Q: A tyrosine on a helix of phosphopantetheine adenylyltransferase, from Brucella abortus biovar 1, lies against two helices of an 86-residue minibinder.

The target's sequence is: MTIAIYAGSFDPVTNGHIDVLKGALRLADQVIVAIGMHPGKKPLFSFDERVALIEASAKAVLHKDAARVSVIAFDGLVIDAARKHGAQLMVRGLRDGTDLDYEMQMAGMNGTMAPELQTVFLPADPAVRTITATLVRQIASMGGDIKPFVPVAVAAALNTKFKS

The starting binder's sequence is: MTPIDMSIDLLEELIFREEEDEYLGSAELARRIYEKDSSEEVQVDVIRFLINIAEMVRGEMPDPDSPDYRDIEELIRYLKFRLGLQ

Modelled complex:
Amino acid sequence: MTIAIYAGSFDPVTNGHIDVLKGALRLADQVIVAIGMHPGKKPLFSFDERVALIEASAKAVLHKDAARVSVIAFDGLVIDAARKHGAQLMVRGLRDGTDLDYEMQMAGMNGTMAPELQTVFLPADPAVRTITATLVRQIASMGGDIKPFVPVAVAAALNTKFKS
Amino acid sequence: MTPIDMSIDLLEELIFREEEDEYLGSAELARRIYEKDSSEEVQVDVIRFLINIAEMVRGEMPDPDSPDYRDIEELIRYLKFRLGLQ
Repeated sequence: MTIAIYAGSFDPVTNGHIDVLKGALRLADQVIVAIGMHPGKKPLFSFDERVALIEASAKAVLHKDAARVSVIAFDGLVIDAARKHGAQLMVRGLRDGTDLDYEMQMAGMNGTMAPELQTVFLPADPAVRTITATLVRQIASMGGDIKPFVPVAVAAALNTKFKS
Repeated sequence: MTPIDMSIDLLEELIFREEEDEYLGSAELARRIYEKDSSEEVQVDVIRFLINIAEMVRGEMPDPDSPDYRDIEELIRYLKFRLGLQ
């Protein structure tokens, strides 16, 4: 059984994240979505909210394959989380060539520290390439239409967050 | 505390102030590698990685006239200088 880990903040999950998750499910039997926790920071969505949004979005978009997705919290290094949960693959999305040197160095360093962990890069679908959680949060905070960028459950949650 | 440790500390502070939390994990990775093996070969790799992290963080900063932008550029210049010494 092959287990992949996909780490990020997911604050919130976007259509870009779902695209990467779809690709990860083609590579592995199980995919662990690992939410990075940073105690000194206040995210837009709480950990429990991010879990609920990921689970609802996975079910709505991935249907029966959502059963192969689980969500965890971690702090510190993704390689430690991967070891704890028995993952062999670390999945990273690539949007364009501007982040390639950074991603290659991170993969090399993770490989030095944890030789059993294989980093795999998935190129972003052109339709979702520009979508980031930061951009989504900014658009939502200004009252803009975020429906094209996020799953339906996330759009509803964002509208609720910024209407109060 | 070594100059590399100080560079990591400053980078983490800038990442935190700029709300670029996704790079905190990368800074911690750099620290863990350096703590495990501080040989000159590893220092070169760590310095290169720190430069790339700093450049990603700088790319997310909206105002090139801000104090944080000046601080990250100074850090990048310092790290590149250190890299040239290796």

What surrounds that tyrosine?

A: Every structure and every change in binding here is a prediction, with no measurement behind it. The tyrosine is the target's Tyr102, met by the binder's Tyr23 and Ser26 from helix 2 and Phe49, Asn52, Ile53 and Met56 from helix 3. Helix 2 also covers the target's Leu77, Met109 and Met113, while the binder's Phe16 and Asp21 hold a target loop at Lys41. Each trial is compared with the reference, meaning the best design up to that point.

Q: How does the first trial fare, with F49I and M56R in helix 3?

A: It is far inferior by the score. In the reference, the binder's Phe49 rests against the target's Tyr102, Gln105, Met106 and Met109, and its Met56 against the target's Asp99 and Tyr102. The variant cannot be placed reliably on the target, so its contacts are unknown, and neither substitution can be blamed alone.

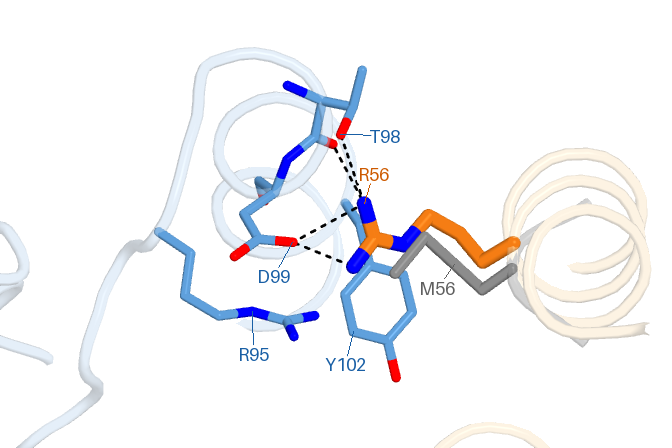
M56R near the target's Asp99 and Tyr102, with the old side chain in gray, the new one in orange and target residues in blue. The close-ups each come from a single predicted structure, whose polar contacts are dashed; the text counts only contacts that most of the models share.

Q: What about F49H alone?

A: It is computed to be unfavorable. Histidine still meets the target's Gln105, Met106 and Met109, but loses the contact with Tyr102 and the backbone hydrogen bond to Gln105. A more polar ring may be a poor partner for the methionines.

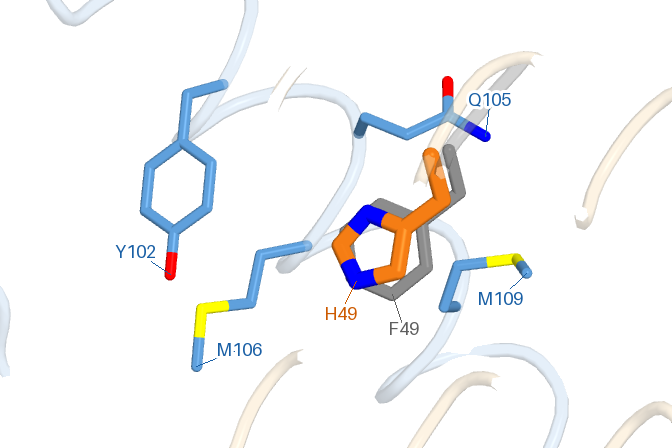
F49H among the target's Tyr102, Gln105, Met106 and Met109.

Q: And N52A, a turn further along helix 3?

A: This variant is superior by the score and becomes the reference. Alanine gives up asparagine's hydrogen bond to the target's Gln105 but stays against Tyr102. That bond may be worth less than a small nonpolar side chain that favors a helix and suits the neighboring ring.

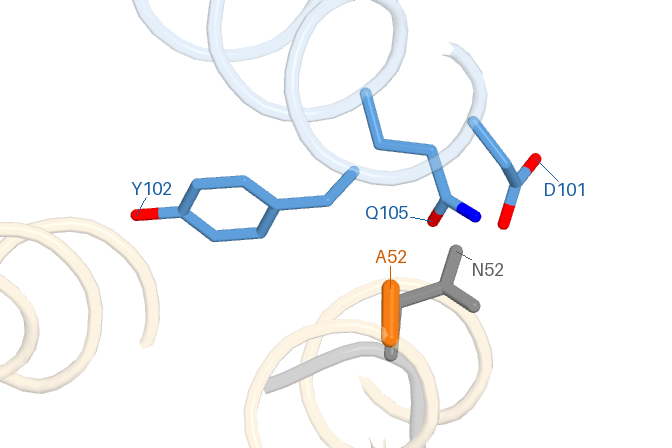
N52A beside the target's Asp101, Tyr102 and Gln105.

Q: What comes of pairing E19G, in the loop after helix 1, with D45Q in helix 3?

A: The pair is computed to be favorable, and both are carried forward. The binder's Glu19 only grazes the target's Lys41 and Arg137, whereas glycine makes a backbone hydrogen bond to Lys41. The binder's Glu20 also gains a hydrogen bond to the target's Thr134 and a salt bridge with Arg137, although the binder's Glu22 comes near the like-charged Glu103 of the target.

Binder position 45 just brushes the target's Gln105 and Met109, before and after. Glycine's flexibility may let the loop settle, but the trial does not separate the two substitutions.

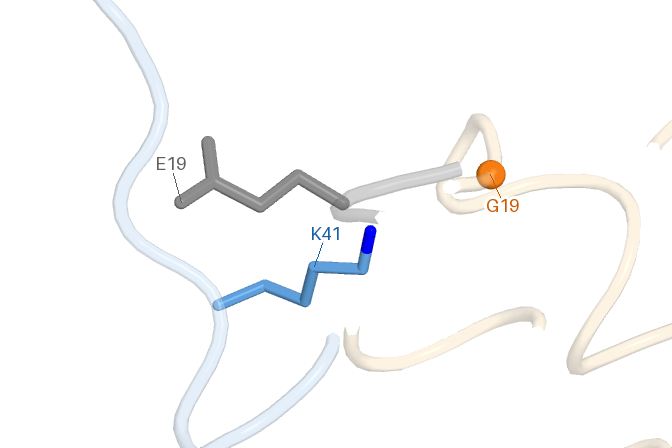
E19G by the target's Lys41, with the old binder overlaid on the new pose.

Q: How does L29R do in helix 2?

A: It is computed to be strongly unfavorable. Leucine sits against the target's Leu77 and Met109; arginine keeps Leu77, trades Met109 for Met113 and hydrogen-bonds to Asn110. Contacts shift elsewhere too, with the binder's Gln45 gaining some and its Ser26 no longer nestling against the target's Tyr102. The likely cost is a charge in a nonpolar patch, which new hydrogen bonds do not repay.

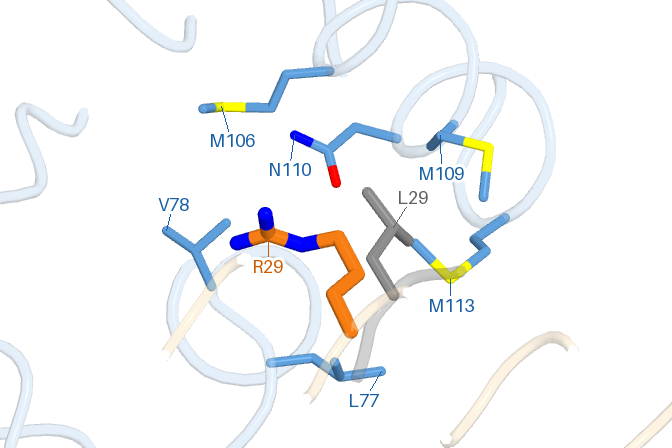
L29R amid the target's Leu77, Met109, Asn110 and Met113.

Q: What does I33L do, a turn along the same helix?

A: It is about level by the score, so isoleucine stays. Both isomers lie against the target's Met109 and Met113, and leucine also reaches Thr112. The added contact brings no evident advantage in this trial.

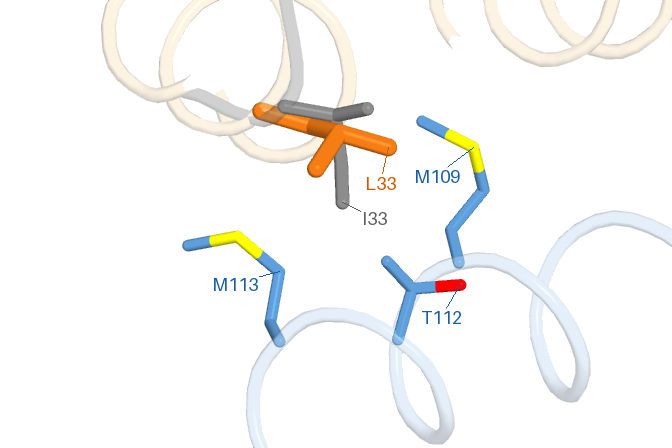
I33L with the target's Met109, Thr112 and Met113.

Q: And F49G in helix 3?

A: It is superior by the score and joins the reference. Glycine hardly reaches the target, giving up the ring's packing and the backbone hydrogen bond to the target's Gln105. In exchange, the binder's Leu29 meets the target's Asn110, its Ala30 meets the target's Met109, and its Gln45 hydrogen-bonds to the backbone of the target's Gly108. Removing bulk plausibly lets the surrounding helices seat more closely, outweighing glycine's usual cost in a helix.

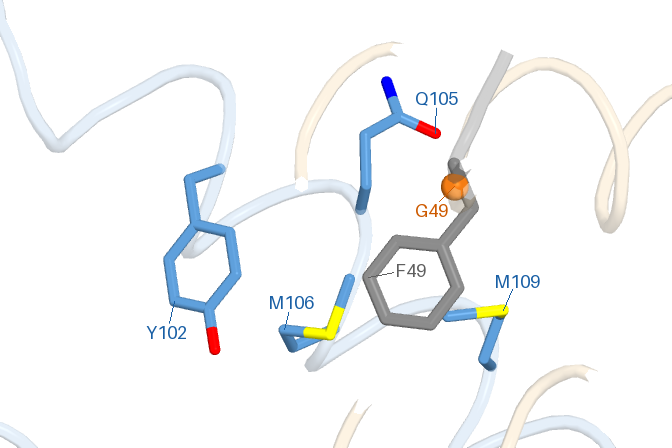
F49G facing the target's Tyr102, Gln105, Met106 and Met109.

Q: What happens with F16K in helix 1?

A: It is computed to be roughly neutral, and the reference stands. Phenylalanine lies over the target's Gly40 and Lys41, with a backbone hydrogen bond to the latter, while lysine only skims them. The binder's Asp21 also loses its salt bridge with the target's Lys41 and its backbone hydrogen bond to the target's His38. The contacts do not explain why these losses cost so little.

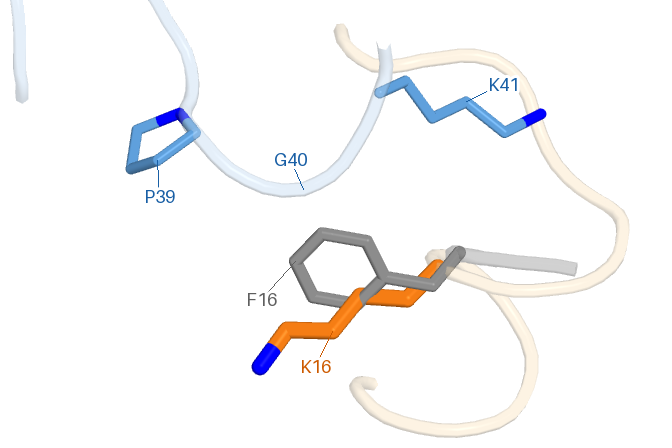
F16K next to the target's Pro39, Gly40 and Lys41.

Q: How does G49E compare?

A: It is far inferior by the score. Glutamate presses on the target's Gln105 and Met109, which glycine scarcely touches. However, the binder's Ala30 loses that methionine, and its Gln45 loses hydrogen bonds to the target's Gly108 and Thr112. Renewed bulk probably undoes the close seating, and a charge beside methionines may add to the penalty.

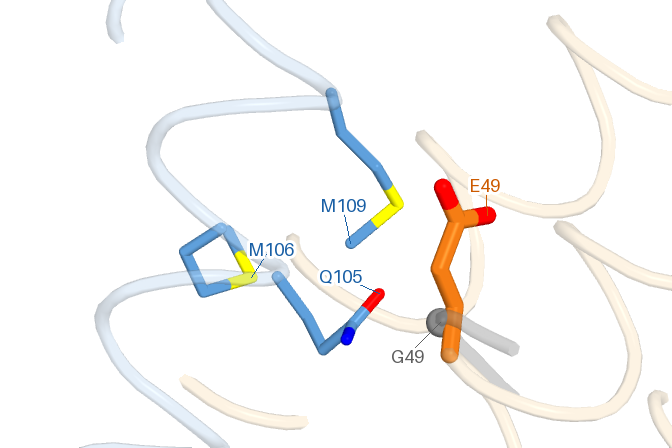
G49E opposite the target's Gln105, Met106 and Met109.

Q: What about F16D?

A: It scores about the same as the reference and is not kept. Aspartate retains the backbone hydrogen bond to the target's Lys41 without the ring's packing on that loop. Since either charge is tolerated here, the side chain seems to contribute little.

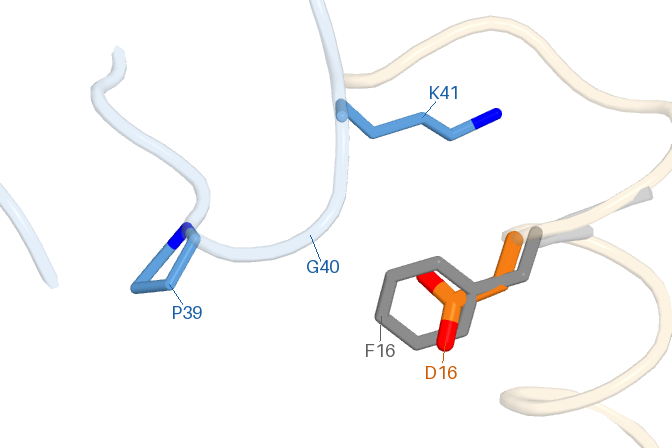
F16D alongside the target's Pro39, Gly40 and Lys41.

Q: And A30M in helix 2?

A: It is computed to be unfavorable. Alanine touches the target's Met109, and methionine extends to Met106 as well, but the binder's Gln45 loses its hydrogen bonds to the target's Gly108 and Thr112. The chemistry suits the patch, so size is the likelier problem, with the longer chain perhaps acting as a wedge.

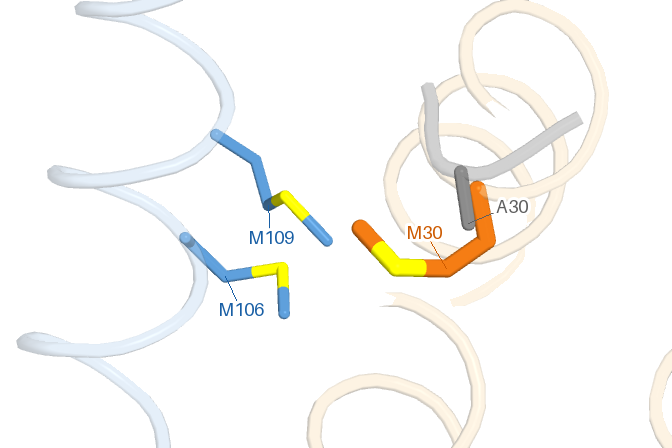
A30M with the target's Met106 and Met109.

Q: How does I53L fare in helix 3?

A: It is essentially tied by the score, leaving the reference unchanged. Isoleucine contacts the target's Tyr102 and Met106, and leucine only Tyr102. The binder's Glu22 also ceases to sit close to the target's Glu103, so a small loss and a small relief may cancel.

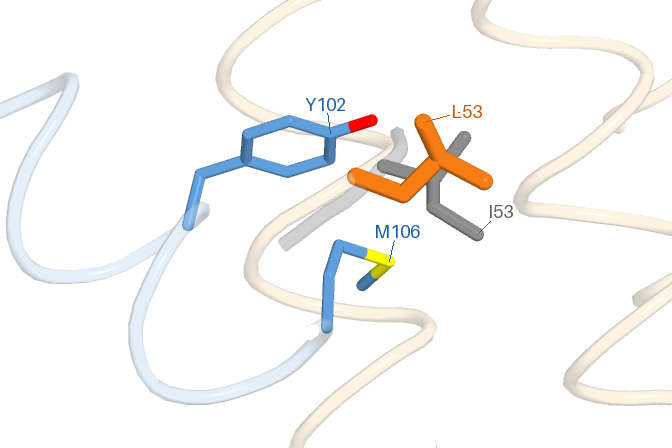
I53L near the target's Tyr102 and Met106.

Q: And I53K at the same position?

A: That is computed to be highly unfavorable. No dependable bound arrangement emerges, so lysine's contacts cannot be described. Given that leucine is tolerated, the surface formed by the target's Tyr102 and Met106 probably needs a nonpolar partner here.

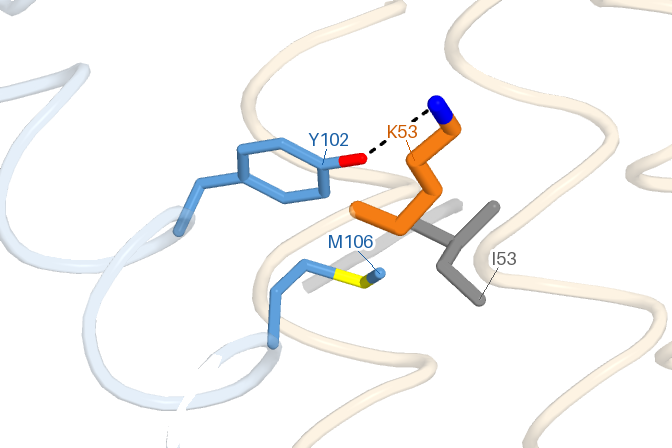
I53K shown with the target's Tyr102 and Met106.

Q: What do E22W and S26I do together in helix 2?

A: The variant is far inferior by the score. Tryptophan leans on the target's Arg92 but cannot make glutamate's salt bridge with it. Isoleucine meets the target's Met106 in place of serine's hydrogen bond and packing with Tyr102. Among other shifts, the binder's Ala30 leaves the target's Met109. Lost polar pairings and added bulk could both matter, and the share of each substitution is unknown.

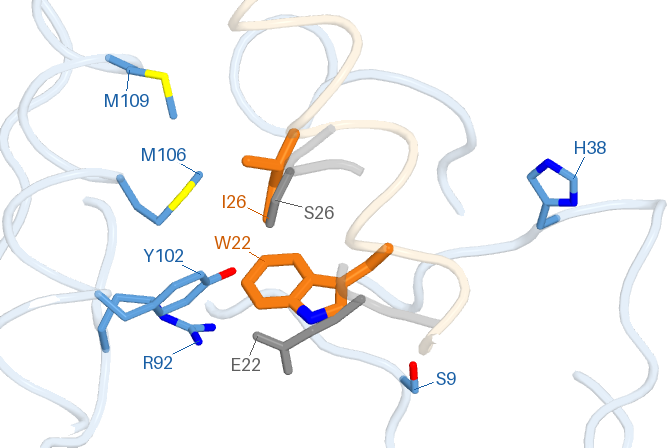
E22W and S26I among the target's His38, Arg92, Tyr102, Met106 and Met109.

Q: What does I33L give on the present reference?

A: Here it is superior by the score and is carried forward. As before, leucine keeps the target's Met109 and Met113 and adds Thr112. The reference differs from that of the earlier I33L trial only by F49G, so leucine's shape may pay off once the helices are reseated. The contacts alone do not account for the difference.

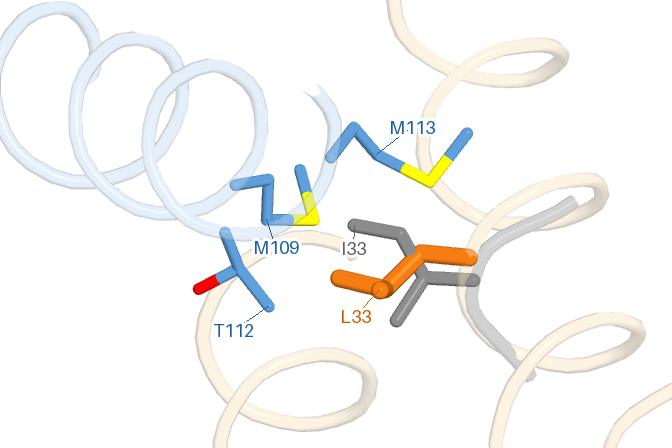
I33L beside the target's Met109, Thr112 and Met113.

Q: How about L33E combined with G49A?

A: The combination is computed to be strongly unfavorable. Glutamate keeps only the target's Thr112, losing leucine's contacts with Met109 and Met113, while alanine presses on Met109 where glycine leaves room. The binder's Lys36 also loses the target's Met113, and its Gln45 the hydrogen bond to Thr112. Charge on the methionine patch is a plausible cause, but the added methyl may contribute too.

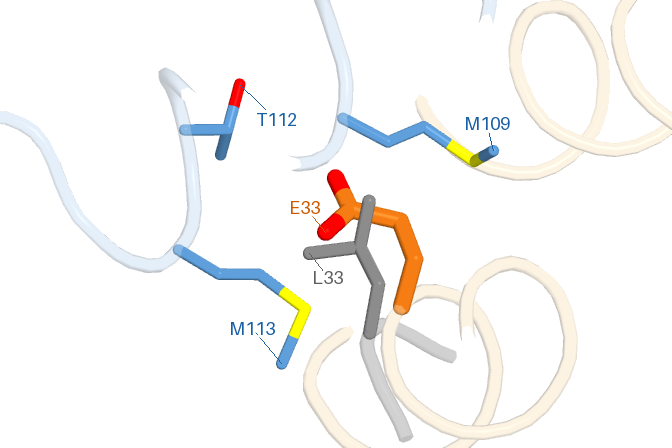
L33E by the target's Met109, Thr112 and Met113.

Q: What is the effect of R48N in helix 3?

A: It is computed to be about neutral, and arginine stays. Both side chains make only glancing contact with the target's Gln105, which suggests a peripheral position.

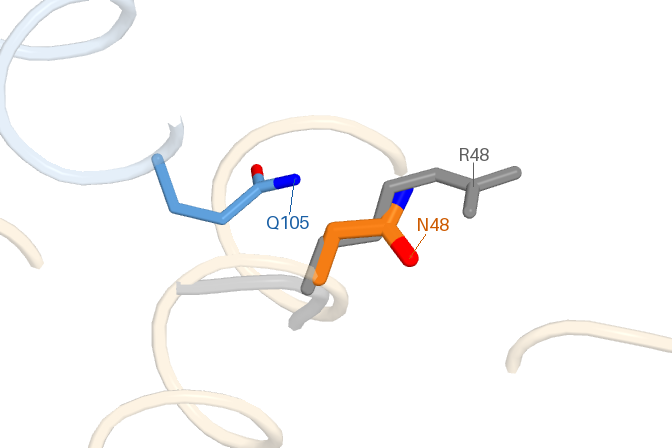
R48N near the target's Gln105.

Q: And R32I in helix 2?

A: It is on a par with the reference by the score and is not adopted. Isoleucine preserves the packing against the target's Leu77 but drops arginine's salt bridge with the target's Asp80. The binder's Leu29 and Leu33 also lose the target's Asn110 and Thr112, respectively. The salt bridge may be worth little, as is common where water competes for the charges.

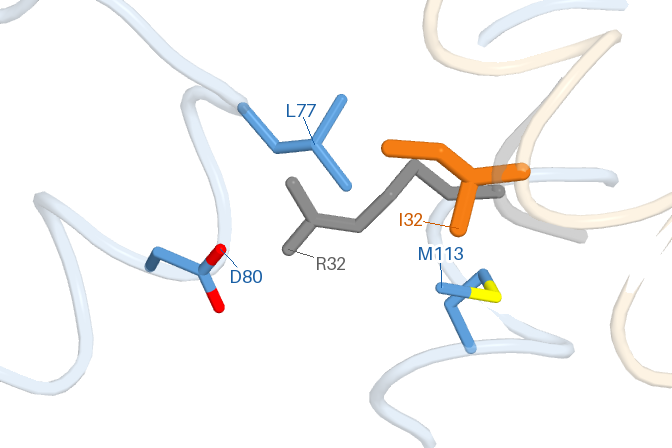
R32I with the target's Leu77, Asp80 and Met113.

Q: Which design ranks highest overall?

A: The one carrying E19G, I33L, D45Q, F49G and N52A. It is far superior to the start by the score, and its interface is predicted with confidence.

Its sequence is: MTPIDMSIDLLEELIFREGEDEYLGSAELARRLYEKDSSEEVQVQVIRGLIAIAEMVRGEMPDPDSPDYRDIEELIRYLKFRLGLQ

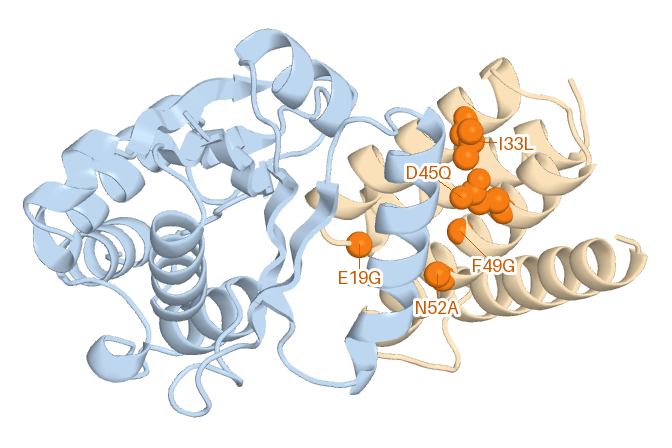
The whole final complex, with the target in pale blue, the binder in pale orange and side chains that differ from the start as orange spheres.

Q: What does this target want from a binder?

A: The predictions favor a close, nonpolar fit over the target's Leu77, Tyr102, Met106, Met109 and Met113. On the binder, that means leucine at 29 and 33, isoleucine or leucine at 53, and small residues between them: alanine at 30 and 52 and glycine at 49.

Around this core, the favored design pairs the binder's Ser26 with the target's Tyr102, its Glu22 with Arg92, its Glu20 with Thr134 and Arg137, and its Gln45 with Gly108 and Thr112. The backbone of its Gly19 holds the target's Lys41. None of these polar positions is tested alone. Binder positions 16, 32 and 48 tolerate the substitutions tried.

The predictions disfavor charge at binder positions 29, 49 and 53, and probably at 33, along with extra bulk at 30 or 49. A side chain that touches more of this target can still lower predicted binding, apparently by keeping its neighbors from settling into place.